# Reading antibody mutations against an HNH endonuclease

The target is a NUMOD4 motif-containing HNH endonuclease from Methanobrevibacter sp., or possibly one domain of it. The site spans its N-terminal segment, neighboring strands and an adjoining patch of helix and loop.

Target sequence: MGMEKFKDIEGYEGLYRISSWGRVYNIKRDKFVSPEMTKKGYLRVDLYNSKGERKHFKIHRLVAEAFIPNENNKPQVNHLDGNKQNNSITNLEWCTNSENYEHAKLNRV

The binder is an antibody Fv, numbered sequentially along each chain.

Starting heavy and light chains: VH: EVQLVESGPGLVKPSETLSLTCTVSRFSIKKEYWTWIRQPPGKGLEWIGGIDIDGKAYYSSWAKSRVTISVDTSKNQFSLKLSSVTAADTAVYYCARQRSLYSISSSLLDLWGQGTLVTVSS VL: DIQMTQSPSSLSASVGDRVTITCQSIKSSSILFHGWYQQKPGKAPKLLIYEAKKLQSGVPSRFSGSGSGTDFTLTISSLQPEDFATYYCAGDDVYTADITFGQGTKVEIK

A model of the two together, with the target as the first chain:
């Protein structure tokens, strides 16, 4: 796995960055945001815009949107090893519902 | 003013190890990422590898088998060792500061040393 | 393996001309484009543009960058005698930590 890279989160420029390792950095507080786990096992963060409005984001989607081109406009992001907490860029891919379903069958998830 | 200075032997025999040190002045080496780049005479720039603020080294695909990058925080220096050199390793070697603060892009090579020519010759 | 190709390899232009240099990733998808560097003969490279379009401190405003995805452009709006140099684009291979440089574009003043 390569060196950790950071990119502004779209709509949150100057406020939060997403890393290639699946970490979310709060620029103003100089701290990483602690993620929460969803009922389905995904890691999630709450981000606040400049107006203080809160939105929920799944980390694997933030990573893929920032670092992985989606030329075919696929709707979902798949964890290649089946571990929904492993949000490193090397473990993520854009996929369709049918591709995600077939991958889950092969990994017994 | 922050300065980076490469030092080491300018002539290395084939099959031996090229060893260079970058000394950083007026900036703590612990606060950024640091990088080695080389440029063969008349050719383009080639990234060799770097070292992060935790002292973890990262290498280009070609470098992994022959290169060691290390840091000595007490001397404010980082180093390059390239083993089993051939004539193809003749180049100007640069050290550079890679700005990688979490609020800034991690590929920003904003400060470079002057470079040192290393010639591989019998 | 990520490769960045600059075009043209060299050019000759007059003072005052608008100069455009392009950089294209030949392989899809994992490149983060990070900027443009200027290198004068016998000197170390100097950062001009970062994050595709942001001007580094101390760089004249005649330099600008643009582009996204796989295609990026450096523009010098009015070429000056001190702009005689070789220009390199740079991108990052997020998967392998590789910084990749283009092969360079030599700009000569007529």
């Amino acid at each position: 796995m390569g060196m950790e890279k950071f990119k502004d989160i779209e709509g949150y420029e100057g406020l939060y960055r997403i890393s290639s390792w699946g970490r979310v950095y709060n620029i103003k507080r100089d701290k990483f945001v602690s993620p929460e786990m969803t009922k389905k096992g995904y890691l999630r963060v709450d981000l606040y815009n400049s107006k203080g409005e809160r939105k929920h984001f799944k980390i694997h989607r933030l990573v893929a949107e920032a670092f992985i081109p989606n030329e075919n406009n696929k709707p979902q992001v798949n964890h290649l090893d089946g571990n929904k907490q492993n949000n490193s860029i090397t473990n993520l891919e854009w996929c369709t519902n049918s591709e995600n379903y077939e991958h889950a069958k092969l990994n017994r998830v | 003013e922050v300065q980076l200075v490469e030092s080491g032997p300018g002539l290395v025999k084939p099959s031996e190890t090229l060893s260079l040190t970058c000394t950083v002045s007026r900036f703590s080496i612990k606060k950024e990422y640091w990088t080695w780049i080389r440029q063969p005479p008349g050719k383009g720039l080639e990234w060799i590898g770097g070292i992060d603020i935790d002292g973890k080294a990262y290498y280009s695909s070609w470098a992994k088998s022959r290169v060691t990058i290390s840091v000595d925080t007490s001397k404010n220096q980082f180093s390059l060792k390239l083993s089993s050199v051939t004539a193809a390793d003749t180049a100007v070697y640069y050290c550079a500061r890679q700005r990688s603060l979490y609020s800034i892009s991690s590929s920003l090579l904003d400060l470079w040393g002057q470079g040192t020519l290393v010639t591989v010759s019998s | 393996d990520i490769q960045m190709t600059q075009s043209p390899s060299s050019l000759s232009a007059s003072v005052g001309d608008r100069v455009t240099i392009t950089c294209q990733s030949i392989k899809s998808s994992s490149i983060l484009f990070h900027g443009w560097y200027q290198q004068k003969p016998g000197k170390a490279p100097k950062l001009l543009i970062y994050e595709a379009k942001k001007l580094q401190s101390g760089v004249p405003s005649r330099f600008s960058g643009s582009g996204s995805g796989t295609d990026f452009t450096l523009t010098i709006s009015s070429l000056q005698p001190e702009d005689f140099a070789t220009y390199y684009c740079a991108g990052d291979d997020v998967y392998t930590a590789d910084i990749t440089f283009g092969q360079g574009t030599k700009v000569e003043i007529k």

Binder residues are marked heavy or light, and residues without a chain name belong to the target. Every structure here is a computer model, and every binding outcome is a prediction drawn from those models, not a measurement. Each mutant is built on the running best and compared with it, beginning with the starting design.

## 1. Heavy L101T and light A97S

Heavy L101 in CDR-H3 has no steady target contact, while light A97 in CDR-L3 rests against G2 and M3. What follows from giving both positions a hydroxyl?

Predicted affinity is about the same, so the starting design stays. Heavy T101 meets F6, and light S97 adds a hydrogen bond to the M3 backbone. New contacts need not bring a net gain, perhaps because polar groups must shed water to make them.

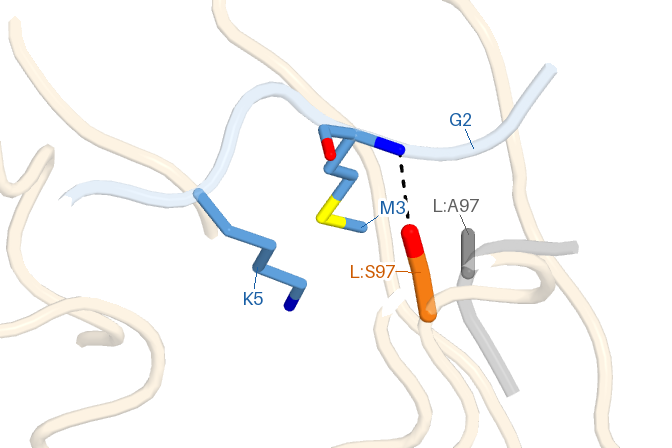
Light A97S beside G2, M3 and K5, with the old side chain gray, the new one orange and target residues blue. Each close-up shows one of several predicted models, with close polar atoms joined by dashes; the text counts only contacts that most of the models share.

## 2. Heavy I104V/L108G and light D92L/A97S

In CDR-H3, the heavy I104 backbone hydrogen-bonds to R17, and heavy L108 has no steady contact. In CDR-L3, light D92 forms a salt bridge with K5, and light A97 touches G2 and M3. How does this combination fare?

It is predicted to impair binding and is dropped. No reliable pose emerges. Leucine cannot pair with a lysine's charge, making light D92L a plausible cause, though glycine could also loosen CDR-H3.

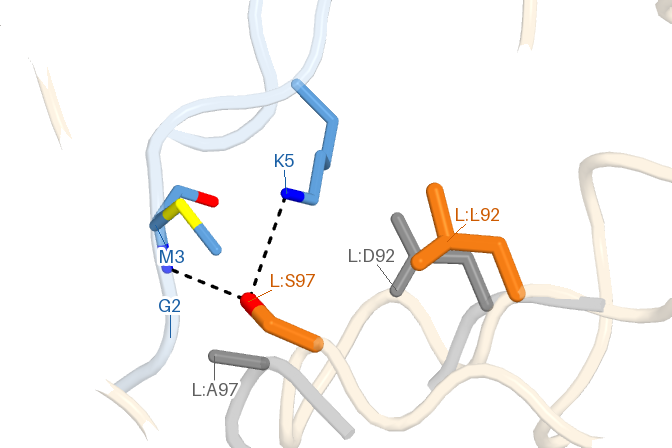
Light D92L/A97S near G2, M3 and K5.

## 3. Light D92N/A97M

Light D92 pairs with K5, and light A97 lies against G2 and M3. What happens with a neutral amide at the first position and a long hydrophobic side chain at the second?

The mutant is far less likely to bind, by the model, which cannot place it with confidence. Asparagine keeps aspartate's shape without its charge, again suggesting that the salt bridge matters. Methionine may also crowd the target's N-terminus. Neither mutation is kept.

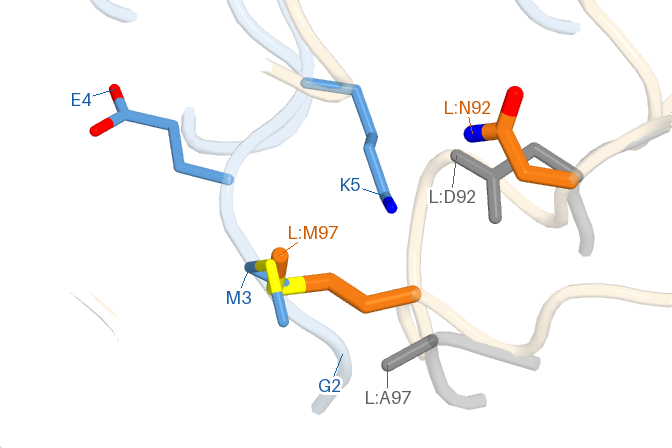
Light D92N/A97M laid onto the earlier design's pose, with G2, M3, E4 and K5.

## 4. Heavy Y58D/Y102D

Heavy Y58 in CDR-H2 covers G2 and M3, and heavy Y102 in CDR-H3 leans on Y25. What does replacing both rings with aspartate do?

Predicted affinity is much lower, and the running best stands. With no dependable pose, the explanation rests on chemistry: short, charged side chains probably substitute poorly for broad rings against methionine and tyrosine.

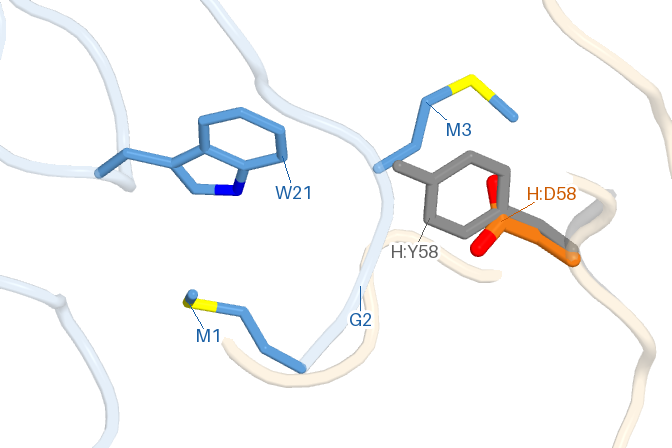
Heavy Y58D laid onto the earlier design's pose, with M1, G2, M3 and W21.

## 5. Heavy Y58W and light V94G

Heavy Y58 contacts G2 and M3, while light V94 in CDR-L3 nestles against F67 and I89. What is the effect of enlarging one side chain and removing the other?

The pair is computed to be unfavorable and is set aside. The pose is again uncertain. Glycine gives up a hydrophobic contact and tryptophan may fit poorly, but their effects cannot be separated.

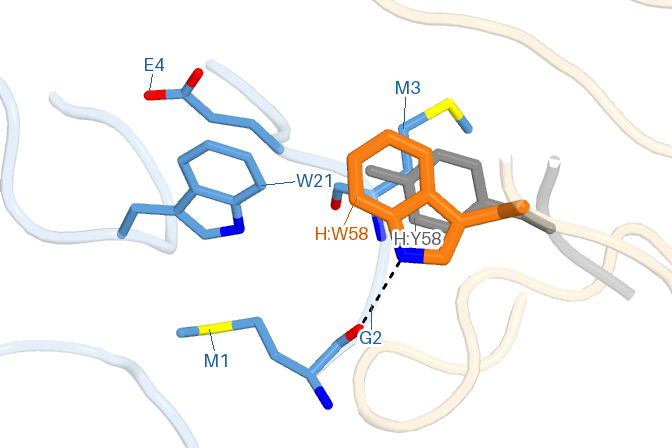
Heavy Y58W with M1, G2, M3, E4 and W21.

## 6. Heavy S100N/I104V and light L32F/A97S

In CDR-H3, heavy S100 has no steady contact and the heavy I104 backbone bonds to R17. Light L32 in CDR-L1 touches K7 and F67, and light A97 touches G2 and M3. Where do these mutations lead?

They are predicted to improve binding, and all enter the running best. Heavy N100 hydrogen-bonds to the E4 backbone and lies along K5, while light S97 bonds to the M3 backbone. Heavy V104 only grazes R17, and light F32 has no steady contact, but light I31 now reaches F67 and I68.

Gripping the exposed N-terminal backbone may explain the gain, though no mutation is isolated. Heavy I104V and light A97S also appear in mutant 2, which shifts suspicion there toward light D92L or heavy L108G.

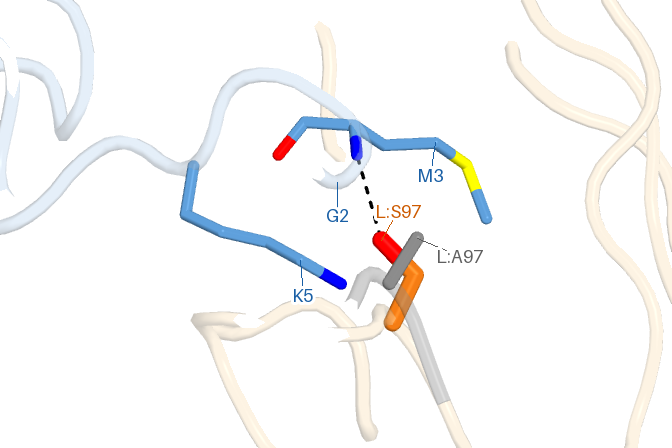
Light A97S alongside G2, M3 and K5.

## 7. Heavy L101T and light I31S

Heavy L101 still lacks a steady contact, whereas light I31 in CDR-L1 sits against F67, I68 and I89. What comes of making both smaller and polar?

This mutant is more likely to bind, by the model, and becomes the running best. Heavy T101 brushes F6 and R17. Light S31 touches P69 and forms a backbone-to-backbone hydrogen bond with F67, so a smaller side chain may let the loop settle closer. Heavy L101T brings no net gain in mutant 1, which points toward the serine without proving its role.

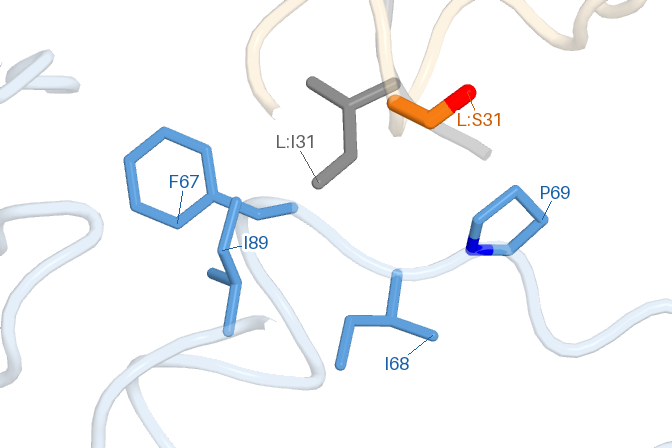
Light I31S with F67, I68, P69 and I89.

## 8. Heavy S105E and light S97G

Heavy S105 in CDR-H3 lightly touches D8 and R17, and light S97 hydrogen-bonds to the M3 backbone. How do glutamate and glycine compare?

Predicted affinity is lower, so both serines stay. Heavy E105 only skims R17, forming no salt bridge, and may be repelled by D8. Light G97 has no hydroxyl to bond with and retains just faint contact with G2 and M3. Either could contribute.

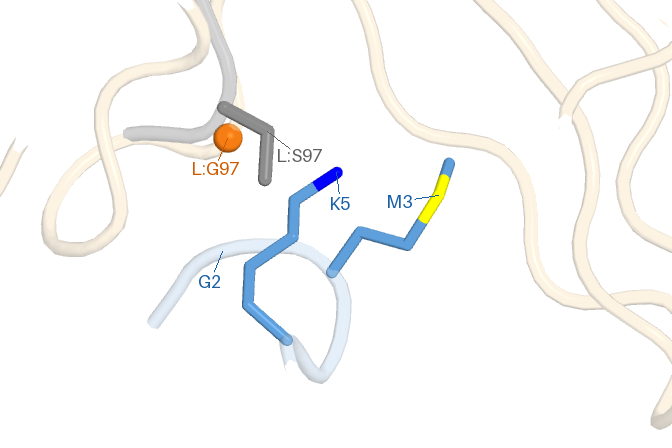
Light S97G near G2, M3 and K5.

## 9. Light S31D

Light S31 touches P69, and its backbone bonds to that of F67. What does a negative charge do here?

The mutation is predicted to impair binding and is discarded. Light D31 has no steady target contact. Because this change is made alone, the loss can be assigned to it. A carboxylate probably prefers water to this nonpolar patch, drawing the backbone away too.

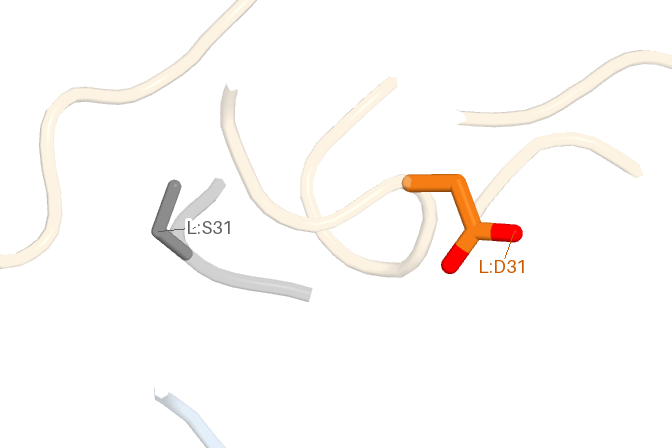
Light S31D, with the old binder laid onto the new pose and no target residue close enough to draw.

## 10. Heavy Y33M/D52E/Y102N and light S97G

Heavy Y33 in CDR-H1 presses on M3, which heavy D52 in CDR-H2 grazes. Heavy Y102 now contacts F6, Y25 and F32, and light S97 bonds to the M3 backbone. What is the net result?

The set is computed to be unfavorable, leaving the running best unchanged. Heavy M33 and heavy E52 both meet M3, as does heavy N100. Heavy N102 keeps the aromatic neighbors and adds a backbone bond to R17, which also forms a salt bridge with light E51.

However, light G97 loses its hydrogen bond, and heavy Y58 loses M3. Those losses may outweigh the gains, and asparagine likely covers aromatic rings less well than tyrosine.

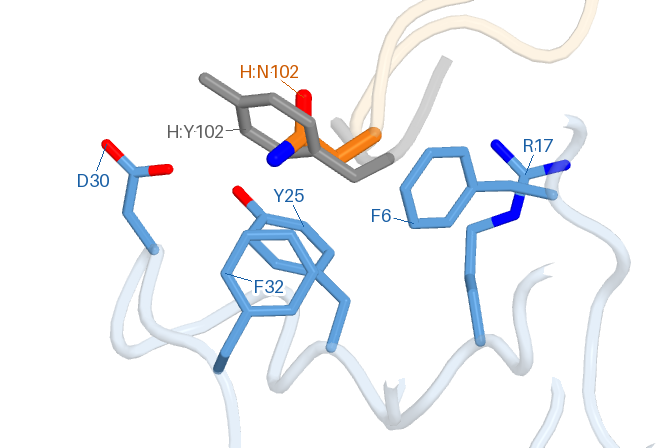
Heavy Y102N among F6, R17, Y25, D30 and F32.

## 11. Light H34L

Light H34 in CDR-L1 makes no steady contact with the target. What does leucine do in its place?

Predicted affinity is higher, and the mutation joins the running best. Light L34 makes no steady contact either, so the contacts do not explain the gain. It may improve packing within the antibody and support the binding loops.

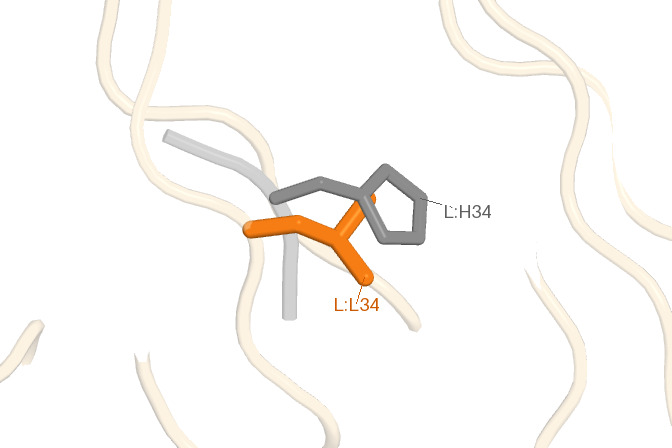
Light H34L, with no target residue near enough to draw.

## 12. Heavy Q98G/N100V

In CDR-H3, heavy Q98 brushes M3 and K5, and heavy N100 hydrogen-bonds to the E4 backbone. What happens without these amides?

Predicted binding hardly changes, and the running best is retained. Heavy G98 has no steady contact, heavy V100 just reaches E4, and heavy S106 loses a bond to the F6 backbone. These bonds appear dispensable here, which cautions against crediting heavy N100 alone for mutant 6.

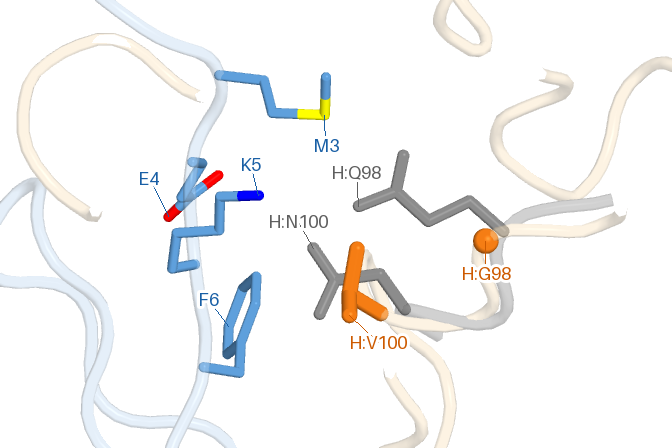
Heavy Q98G/N100V with M3, E4, K5 and F6.

## 13. Heavy Y33S/G50V

Heavy Y33 contacts M3 and now hydrogen-bonds to the E4 backbone. Heavy G50 in CDR-H2 has only slight contact with M3. What does moving bulk from one position to the other do?

The exchange is computed to be favorable and gives a new running best. Heavy S33, heavy V50 and heavy D52 all fit against M3. R17 gains a bond from the heavy S103 backbone and contact with heavy S105, although the bonds from heavy Y33 to E4 and heavy S106 to F6 disappear. Together, the mutations may shape a better pocket for the methionine.

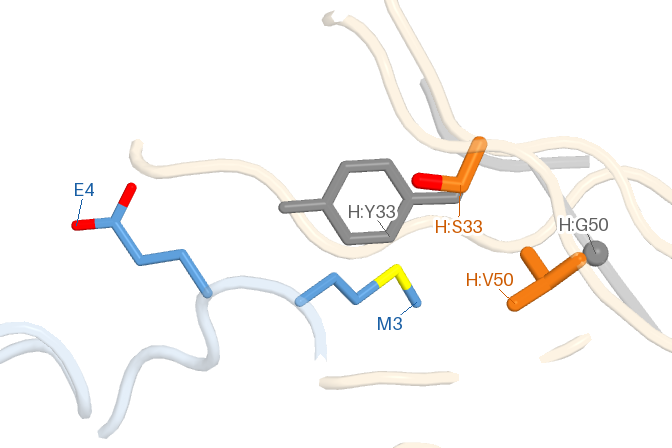
Heavy Y33S/G50V beside M3 and E4.

## 14. Heavy Y102N and light S31A/T96L/S97V

Heavy Y102 lies against F6, Y25 and F32, with its backbone bonded to R17. Light S31 now only grazes F67. In CDR-L3, light T96 skims G2 and light S97 bonds to the M3 backbone. How does this set compare?

It is predicted to impair binding severely and is not kept. Heavy N102 makes only faint contact with R17, Y25 and D30. Light A31 meets F67, light L96 brushes K5, and light V97 touches M3 without a hydrogen bond.

Heavy S105 also loses R17, light S28 loses P69, and light Y95 loses its backbone bond to G2. Losing the aromatic contacts and the N-terminal grip together probably explains the size of the drop.

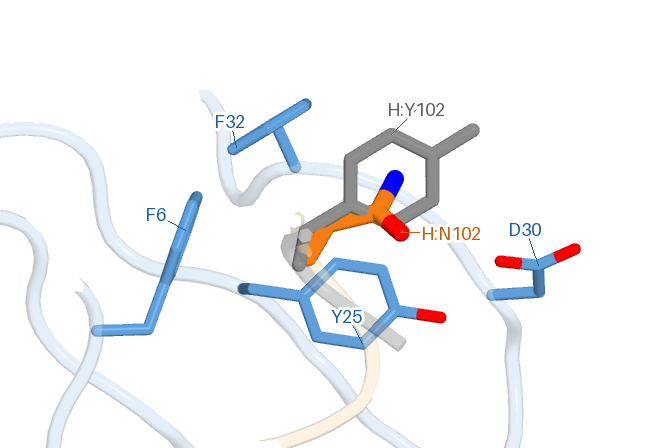
Heavy Y102N with F6, Y25, D30 and F32.

## 15. Heavy Y58A/S106N

Heavy Y58 covers G2 and M3, while heavy S106 in CDR-H3 only just reaches F6. What do alanine and asparagine bring?

By the model, this mutant is less likely to bind, so neither mutation is adopted. Heavy N106 hydrogen-bonds to the F6 backbone, but heavy A58 has no steady contact, and heavy S103 and heavy S105 both lose R17. The new bond apparently cannot offset these losses.

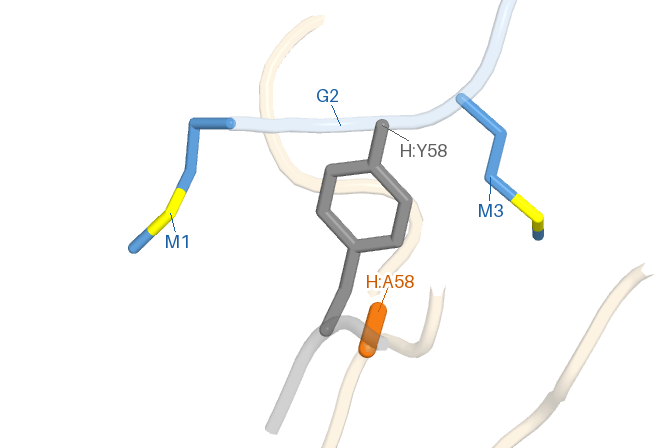
Heavy Y58A near M1, G2 and M3.

## The overall best design

Mutant 13 is the overall best, carrying heavy Y33S/G50V/S100N/L101T/I104V and light I31S/L32F/H34L/A97S. Its predicted affinity is far higher than that of the starting design, and its interface is modeled with confidence.

Final heavy and light chains: VH: EVQLVESGPGLVKPSETLSLTCTVSRFSIKKESWTWIRQPPGKGLEWIGVIDIDGKAYYSSWAKSRVTISVDTSKNQFSLKLSSVTAADTAVYYCARQRNTYSVSSSLLDLWGQGTLVTVSS VL: DIQMTQSPSSLSASVGDRVTITCQSIKSSSSFFLGWYQQKPGKAPKLLIYEAKKLQSGVPSRFSGSGSGTDFTLTISSLQPEDFATYYCAGDDVYTSDITFGQGTKVEIK

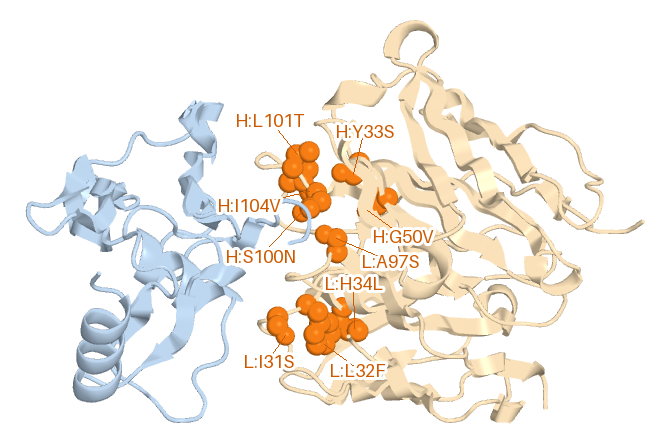
The whole final complex, with the target pale blue, the binder pale orange and side chains that differ from the start as orange spheres.

## What this target wants from a binder

The predictions favor a fitted pocket around M3, with small heavy S33, hydrophobic heavy V50 and aromatic heavy Y58, joined by heavy D52 and heavy Q98. They also favor polar partners for the N-terminal backbone: the light S97 hydroxyl for M3 and the light Y95 backbone for G2.

K5 is best met by the negative charge of light D92, supported by heavy N100, heavy S107 and light F33. The ring of heavy Y102 suits F6, Y25 and F32, while the backbones of heavy Y102 and heavy S103 hold R17. Light V94 supplies hydrophobic surface for F67 and I89, the latter shared with light Y95. Small, neutral serine is favored at light 31, and leucine at light 34 despite having no steady target contact.

The clearest thing to avoid is aspartate at light 31. The predictions also disfavor neutralizing light D92, replacing heavy Y58 or heavy Y102, removing the light V94 side chain, and placing glycine or a larger hydrophobic residue at light 97. These warnings are less certain, because each of those mutations comes with others.